Student: How does a binder grip a surface where charged side chains, which favor water, lie among greasy ones and exposed backbone? That is the problem on this AbrB/MazE/SpoVT family DNA-binding domain-containing protein from Halobacteria.

The target sequence is: MSEDAGVVTISKNGSVTIPAEVREVLSVKDQEALLRLPHVEVAERSDGGSSDRVESAGIVKMSEEGVVVIPVEVRTLLGIKGEKTYIRLKNISVGKKLSGGDGSE

The starting nanobody, numbered sequentially, is: QVQLQESGGGLVQPGGSLRLSCAASGSILRLYNVGWYRQAPGKQREPVAISFSDDSTAYAEPVKGRFTISRDNAQNKVYLQMNSLKPEDTAVYYCWLRNILSGRRSWGQGTQVTVSS

Modelled complex:
Amino acid sequence: MSEDAGVVTISKNGSVTIPAEVREVLSVKDQEALLRLPHVEVAERSDGGSSDRVESAGIVKMSEEGVVVIPVEVRTLLGIKGEKTYIRLKNISVGKKLSGGDGSE
Amino acid sequence: QVQLQESGGGLVQPGGSLRLSCAASGSILRLYNVGWYRQAPGKQREPVAISFSDDSTAYAEPVKGRFTISRDNAQNKVYLQMNSLKPEDTAVYYCWLRNILSGRRSWGQGTQVTVSS
Repeated sequence: MSEDAGVVTISKNGSVTIPAEVREVLSVKDQEALLRLPHVEVAERSDGGSSDRVESAGIVKMSEEGVVVIPVEVRTLLGIKGEKTYIRLKNISVGKKLSGGDGSE
Repeated sequence: QVQLQESGGGLVQPGGSLRLSCAASGSILRLYNVGWYRQAPGKQREPVAISFSDDSTAYAEPVKGRFTISRDNAQNKVYLQMNSLKPEDTAVYYCWLRNILSGRRSWGQGTQVTVSS
């Protein structure tokens, strides 16, 4: 099962929050998980304007609060290292739910 | 602890090809994103190619269509096939790994590639 998250903000250090509605559809709300991010696209504006700057971020770990970090090597290839800007995430899927990552030992 | 050793660098004429190899010991490559960075004299180290743990790939724009990254998870090896080499590809090439769970990155010591007419 995959889901688009639309346009989201990426921080200068690569942090992105996956929208809560996307996390609910993917059944990973309030849960640490590995997500596959096959499509990370630079969005020129928050309204979703298209760009040809697209890369995979592979598999990333998402916190129980929905935060992922796009790896610095990917951000560098996209030309957005060190920038707070907009990106588009498409075809997000769950690789693995991490049962121990939400406060359980 | 992961140990990385690059090989395959050398001197080549423009238009030539080289194949870089990176042997990773002490790791299970399926748990890692792996790749190559390069550093030309006087420049910052920059990413060249990434092989993600899910077998997807990414390339820097100057090398798209000319370089191909591959990995052999069973033998813990990473390769970079470099075709149609140009003088601007001259650099020290570094293999690297990033653990997908911890986010921690490890570097090799580098191998020199020189493209000269």

Tutor: The site combines a helix carrying Glu73, Val74 and Leu77 with strands carrying Leu34, Arg36, Glu55, Ile59 and Lys61. All structures and binding effects here are computed estimates that only experiments could confirm. Each mutant is compared with the running best, initially your starting nanobody.

Student: The binder's Ile50 rests against the target's Glu73 and Leu77, while its Leu101 touches target Leu34 and makes a backbone hydrogen bond to Lys61. Is binding enhanced by Ile50Glu + Leu101Tyr?

Tutor: No, it is predicted to be greatly diminished, with no reliable pose. A carboxylate beside Glu73 would probably be repelled, though the tyrosine may also contribute.

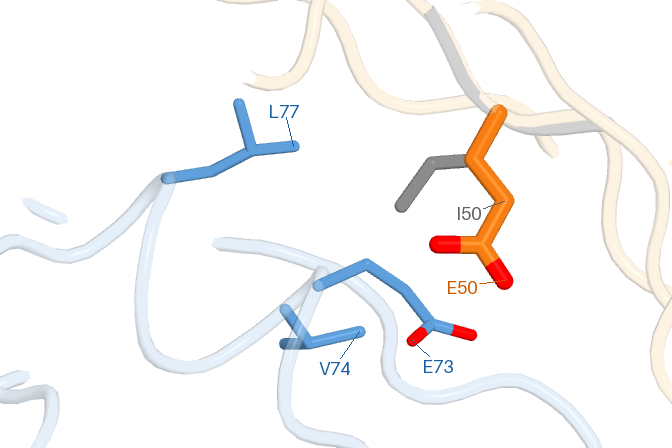
Ile50Glu laid onto the earlier pose near target Glu73, Val74 and Leu77, with the old side chain gray, the new one orange and target residues blue. These views use one predicted model apiece and draw its polar contacts as dashes; a bond that most other predictions lack is treated as absent in the text.

Student: Binder Asp54 touches target Ile59 and forms a salt bridge with Arg36; binder Arg105 forms one with Glu73. Asp54Ala + Arg105Asn: keep or toss?

Tutor: Toss; predicted binding worsens sharply and the placement is uncertain. Neutralizing both partners of those salt bridges is a plausible cause.

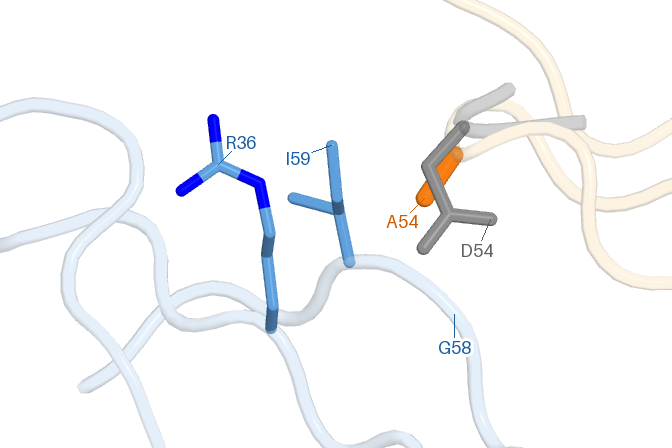
Asp54Ala beside target Arg36, Gly58 and Ile59.

Student: Suppose Asp54Leu + Leu101Ile were present, changing the residues against target Arg36 and Leu34. Would this be a poorer binder?

Tutor: Yes, a poorer one in the prediction, without a dependable pose. Leucine cannot pair with the arginine's charge, and isoleucine's branching near the backbone may fit differently.

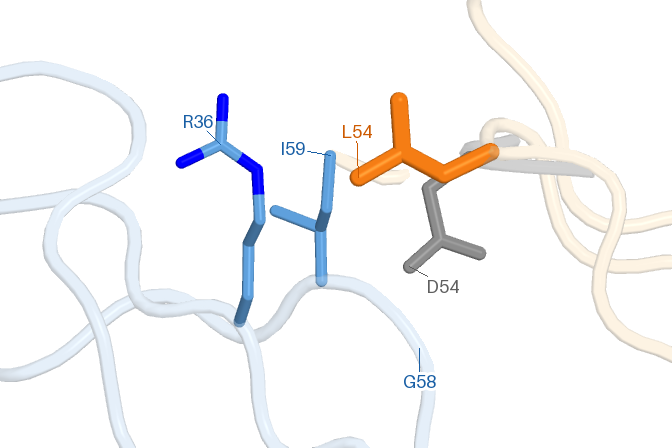
Asp54Leu beside target Arg36, Gly58 and Ile59.

Student: Binder Phe52 lies across target Ser56, Ala57, Gly58 and Val74, and Arg105 pairs with Glu73. Does Phe52His + Arg105Tyr enhance binding?

Tutor: No, computed binding is essentially unaltered. His52 gives up Val74 but covers the other residues and hydrogen bonds to the backbone of target Ser56. Tyr105 touches and hydrogen bonds to Glu73. Gains and losses may balance, and the running best stays.

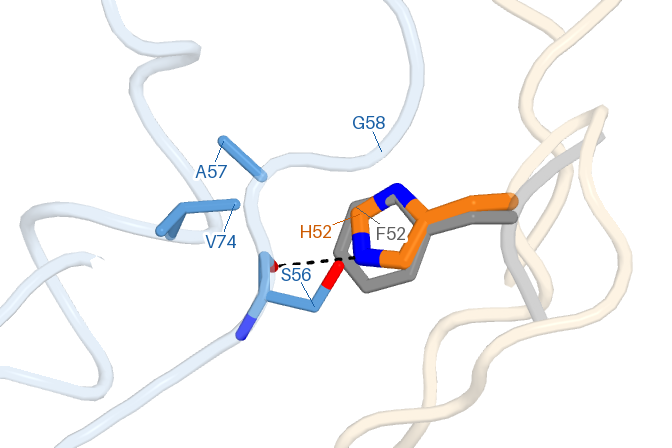
Phe52His against target Ser56, Ala57, Gly58 and Val74.

Student: Phe52Leu + Ile100Trp changes that same ring and a binder residue that only grazes target Ile59 and Lys61. Keep or toss?

Tutor: Toss; modelled binding worsens and no clear pose emerges. Leucine may cover the strand less well than a flat ring, or tryptophan may be too bulky.

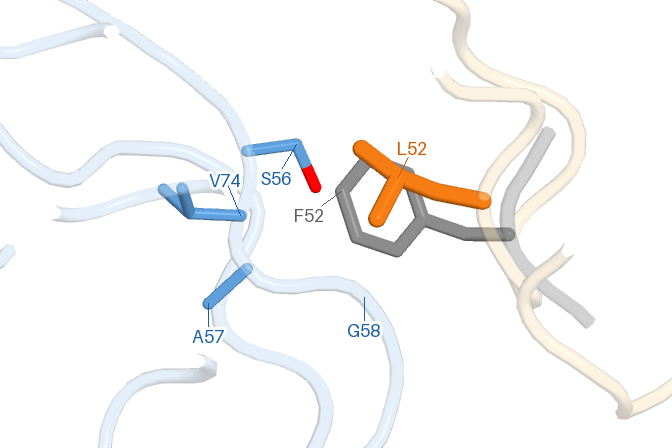
Phe52Leu against target Ser56, Ala57, Gly58 and Val74.

Student: Suppose Ile50Leu + Phe52Trp altered the binder's contacts with both the target's helix and its strand around Gly58. Would it bind more poorly?

Tutor: Yes, far more poorly by prediction, with no trustworthy placement. The larger ring might crowd the strand, but this pair alone cannot assign blame.

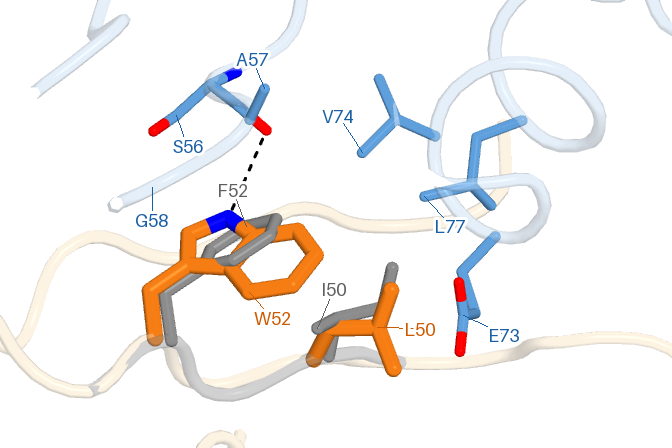
Phe52Trp and Ile50Leu near target Ser56 to Gly58, Glu73, Val74 and Leu77.

Student: Binder Asp54 pairs with target Arg36, while binder Tyr59 just brushes Glu55 and Leu77. Is binding enhanced by Asp54Gln + Tyr59Met?

Tutor: No, it is expected to fall steeply, and the pose is unresolved. Every mutant that removes Asp54 has lost ground, suggesting its charge or short reach matters, though each carries another replacement.

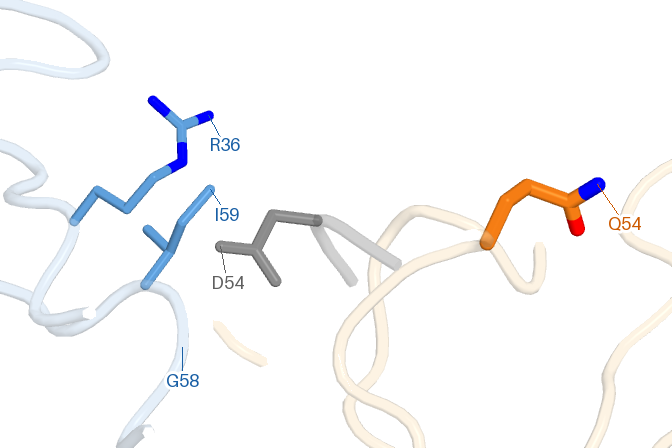
Asp54Gln laid onto the earlier pose beside target Arg36, Gly58 and Ile59.

Student: What about Phe52Trp + Leu101Ala, at the ring on the target's strand and the leucine on its Leu34? Keep or toss?

Tutor: Toss; predicted binding is much worse, with no convincing pose. Tryptophan is again suspect, and alanine probably falls short of Leu34.

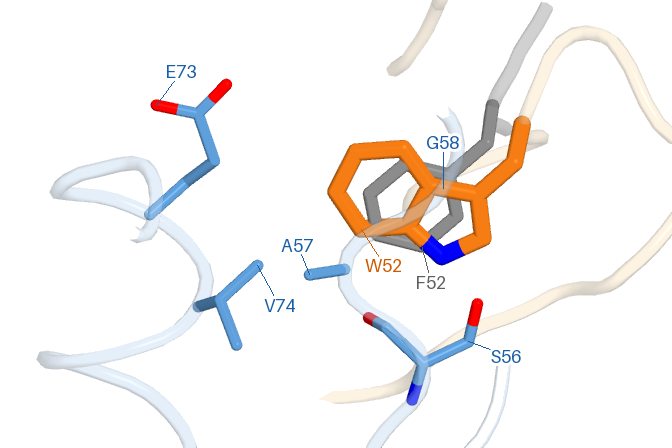
Phe52Trp near target Ser56 to Gly58, Glu73 and Val74.

Student: Binder Ser53 hardly reaches target Ile59, and binder Tyr59 hardly reaches Glu55 and Leu77. With Ser53Pro + Tyr59Phe, would we have a poorer binder?

Tutor: No, a better one by prediction, and it becomes the running best. Both contacts remain faint, so they don't explain the gain. Proline may stiffen the CDR2 loop, but the two replacements cannot be separated.

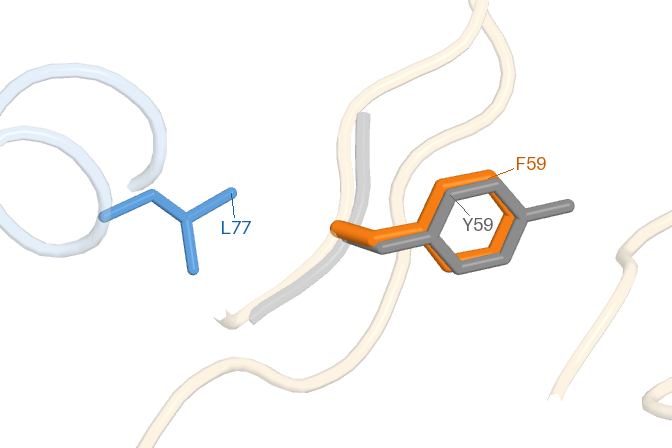
Tyr59Phe near target Leu77.

Student: In this new background, binder Ile50 touches target Glu73 and Leu77, and binder Ala58 touches Glu55. Does Ile50Ser + Ala58Gly enhance binding?

Tutor: No, computed binding is greatly diminished and the placement doubtful. Small, polar serine probably leaves the helix's greasy surface uncovered, and glycine also removes carbon.

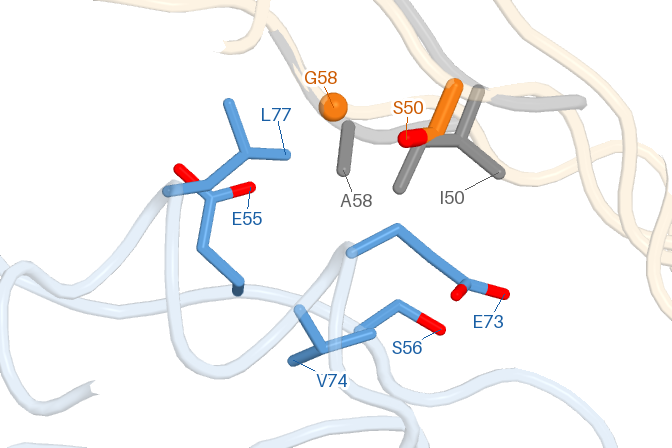
Ile50Ser and Ala58Gly near target Glu55, Ser56, Glu73, Val74 and Leu77.

Student: Binder Phe59 skims target Glu55 and Leu77, and Leu101 makes its backbone hydrogen bond to Lys61. Phe59Trp + Leu101Lys: keep or toss?

Tutor: Toss; modelled binding worsens greatly, without a settled pose. A lysine near the target's Lys61 could be repelled, and tryptophan may not fit.

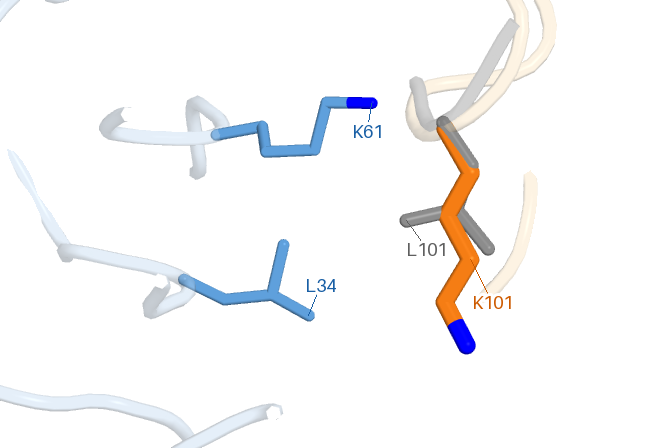
Leu101Lys near target Leu34 and Lys61.

Student: Binder Ile100 now rests on target Ile59, while binder Phe59 stays peripheral. Would Phe59Met + Ile100Phe make a poorer binder?

Tutor: Yes, it is predicted to be poorer, with an uncertain pose. Both methionine at 59 and a ring at 100 have appeared in losing mutants before, so either could be responsible.

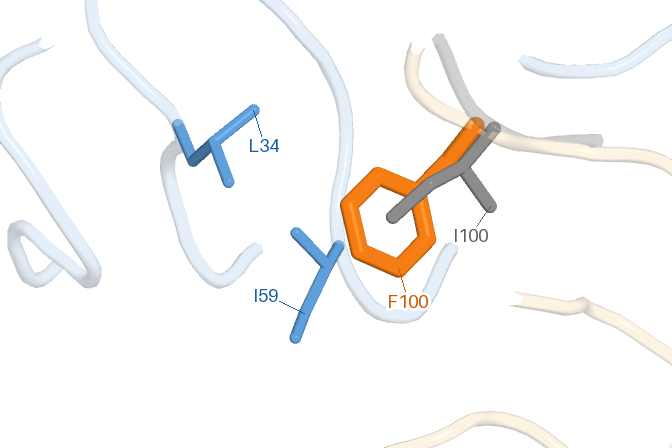
Ile100Phe near target Leu34 and Ile59.

Student: Back to binder Ile50, on target Glu73 and Leu77, and Ala58, on Glu55. Is binding enhanced by Ile50Leu + Ala58Gly?

Tutor: Yes, the prediction is enhanced binding, and this becomes the running best. Leu50 keeps the helix contacts, while the new glycine only brushes Glu55 and Leu77. Around target Glu73, binder Asn33 gains a hydrogen bond, but Tyr37's contact and Arg105's salt bridge disappear. This mutant differs from Ile50Ser + Ala58Gly only at 50, so leucine clearly outdoes serine, presumably through nonpolar packing. It also points to tryptophan as the trouble in Ile50Leu + Phe52Trp.

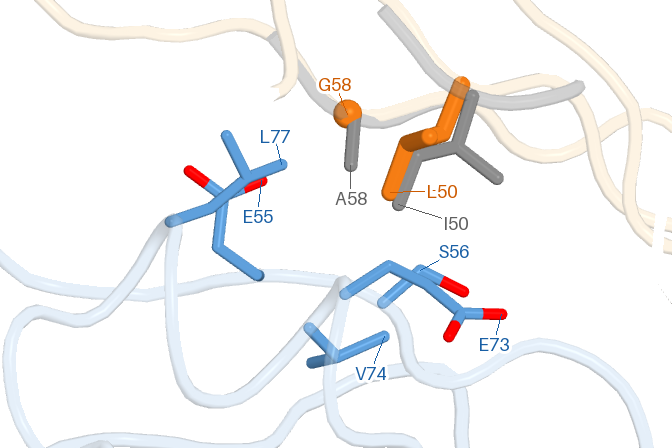
Ile50Leu and Ala58Gly near target Glu55, Ser56, Glu73, Val74 and Leu77.

Student: Binder Phe52 still covers the target's strand, and Arg98 touches Pro71 and pairs with Glu73. Phe52Ile + Arg98Val: keep or toss?

Tutor: Toss; expected binding drops sharply, and no reliable pose is found. The mutant gives up both a flat ring and a charge, and either might matter.

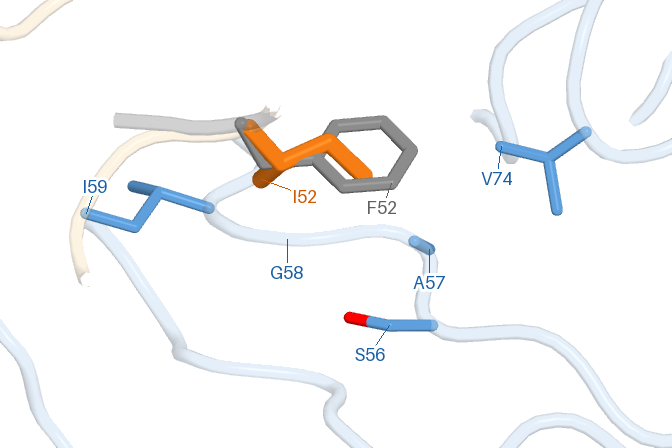
Phe52Ile near target Ser56 to Ile59 and Val74.

Student: Suppose Phe52Trp + Ile100Glu changed that ring and the binder's contact with target Ile59. Would binding be poorer?

Tutor: Yes, far poorer in the model, with no firm placement. Tryptophan at 52 has fared badly with every partner, suggesting limited room, and glutamate is an unlikely match for greasy Ile59.

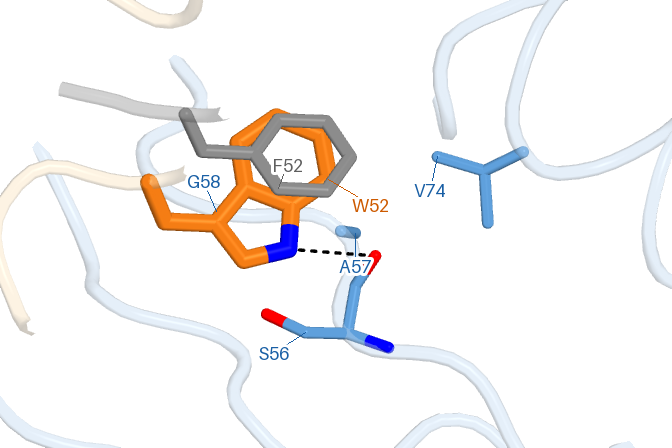
Phe52Trp against target Ser56, Ala57, Gly58 and Val74.

Student: Binder Leu50 touches target Glu73 and Leu77, and Arg98 holds Pro71 and Glu73. Does Leu50Ile + Arg98Gly enhance binding?

Tutor: No, predicted binding is essentially unaltered, so the running best stays. Ile50 keeps the same partners, and Gly98 makes no lasting contact. Glu73 loses binder Asn33 but gains contacts with Pro47 and Tyr37, the latter including a hydrogen bond. That may compensate for the arginine, and it casts suspicion on the isoleucine in Phe52Ile + Arg98Val.

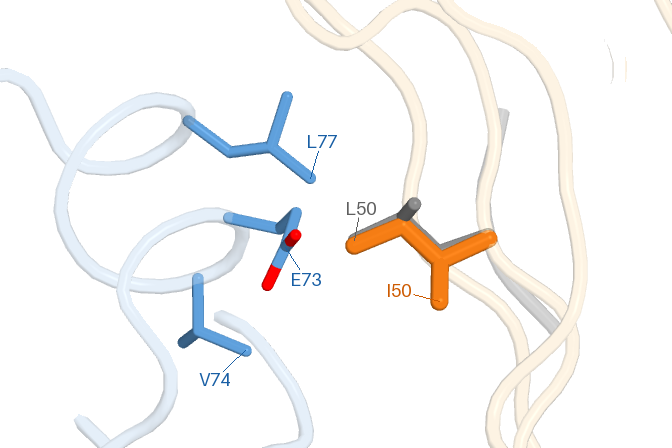
Leu50Ile against target Glu73, Val74 and Leu77.

Student: Binder Asn33 hydrogen bonds to target Glu73, and Phe52 covers Ser56 to Gly58 and Val74. Asn33Ser + Phe52His: keep or toss?

Tutor: Keep; computed binding improves, giving a new running best. Ser33 has no steady contact, while His52 covers the strand and hydrogen bonds to the backbone of target Ser56. Binder Leu50 now reaches Val74, and Tyr37 and Pro47 settle against Glu73. Histidine's flat, polar ring seems suited to exposed backbone, but it brought no net gain alongside Arg105Tyr, so it cannot take sole credit.

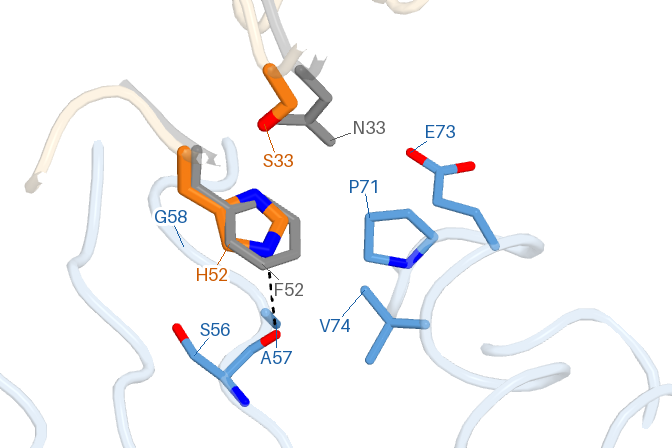
Phe52His and Asn33Ser near target Ser56 to Gly58, Pro71, Glu73 and Val74.

Student: The binder's Ser56 hydrogen bonds to the target's Ser56, and Leu101 engages Leu34 and Lys61. Would Ser56Tyr + Leu101Pro make a poorer binder?

Tutor: Yes, a far poorer one by prediction. Tyr56 touches target Glu55 and Ser56 and hydrogen bonds to both, the latter through its backbone. Binder Tyr37 and His52 also gain hydrogen bonds, to Glu73 and the Gly58 backbone. But Pro101 only grazes target Lys61 and Glu105, binder Asp54 leaves Ile59, and the salt bridges from binder Lys64 to Glu55 and Arg98 to Glu73 vanish. Proline lacks a backbone NH, which may explain the lost bond to Lys61, and tyrosine's bulk may shift the interface.

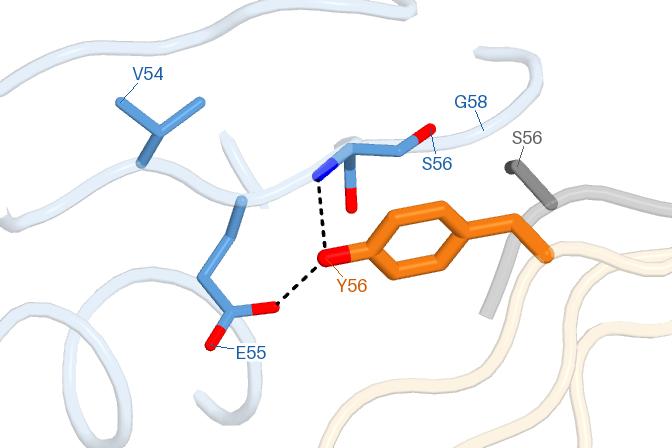
Ser56Tyr near target Val54, Glu55, Ser56 and Gly58.

Student: Which design is best overall?

Tutor: The one carrying Asn33Ser + Ile50Leu + Phe52His + Ser53Pro + Ala58Gly + Tyr59Phe. It is predicted to bind far better than the start, with a confidently modelled interface.

Its sequence is: QVQLQESGGGLVQPGGSLRLSCAASGSILRLYSVGWYRQAPGKQREPVALSHPDDSTGFAEPVKGRFTISRDNAQNKVYLQMNSLKPEDTAVYYCWLRNILSGRRSWGQGTQVTVSS

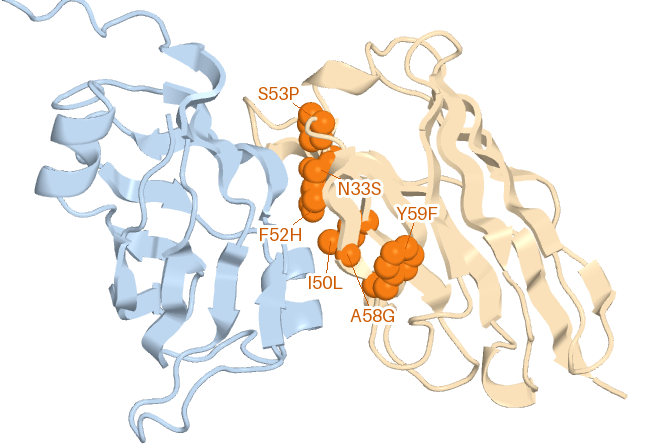
The final complex, with the target pale blue, the binder pale orange and side chains that differ from the start as orange spheres.

Student: So what does this target want from a binder?

Tutor: On the target's helix, the predictions favor leucine or isoleucine at binder position 50. Target Glu73 is surrounded by binder Tyr37, Pro47 and Trp96 and paired with Arg98 and Arg105, though each arginine can be lost in some combination.

Along the strand, they favor a modest flat ring at 52, especially histidine with its bond to the backbone. Binder Pro53, Asp54 and Ile100 meet target Ile59, and Asp54 looks worth keeping even though the final model lacks its salt bridge to Arg36. Binder Ser56 and Lys64 supply polar partners for target Ser56 and Glu55, while Leu101 holds Leu34 and Lys61.

The predictions disfavor serine or glutamate at 50, tryptophan or aliphatic side chains at 52, rings or acid at 100, and replacing Asp54 or Leu101. Because the replacements all come in pairs, most of these cautions are inferences about any one position.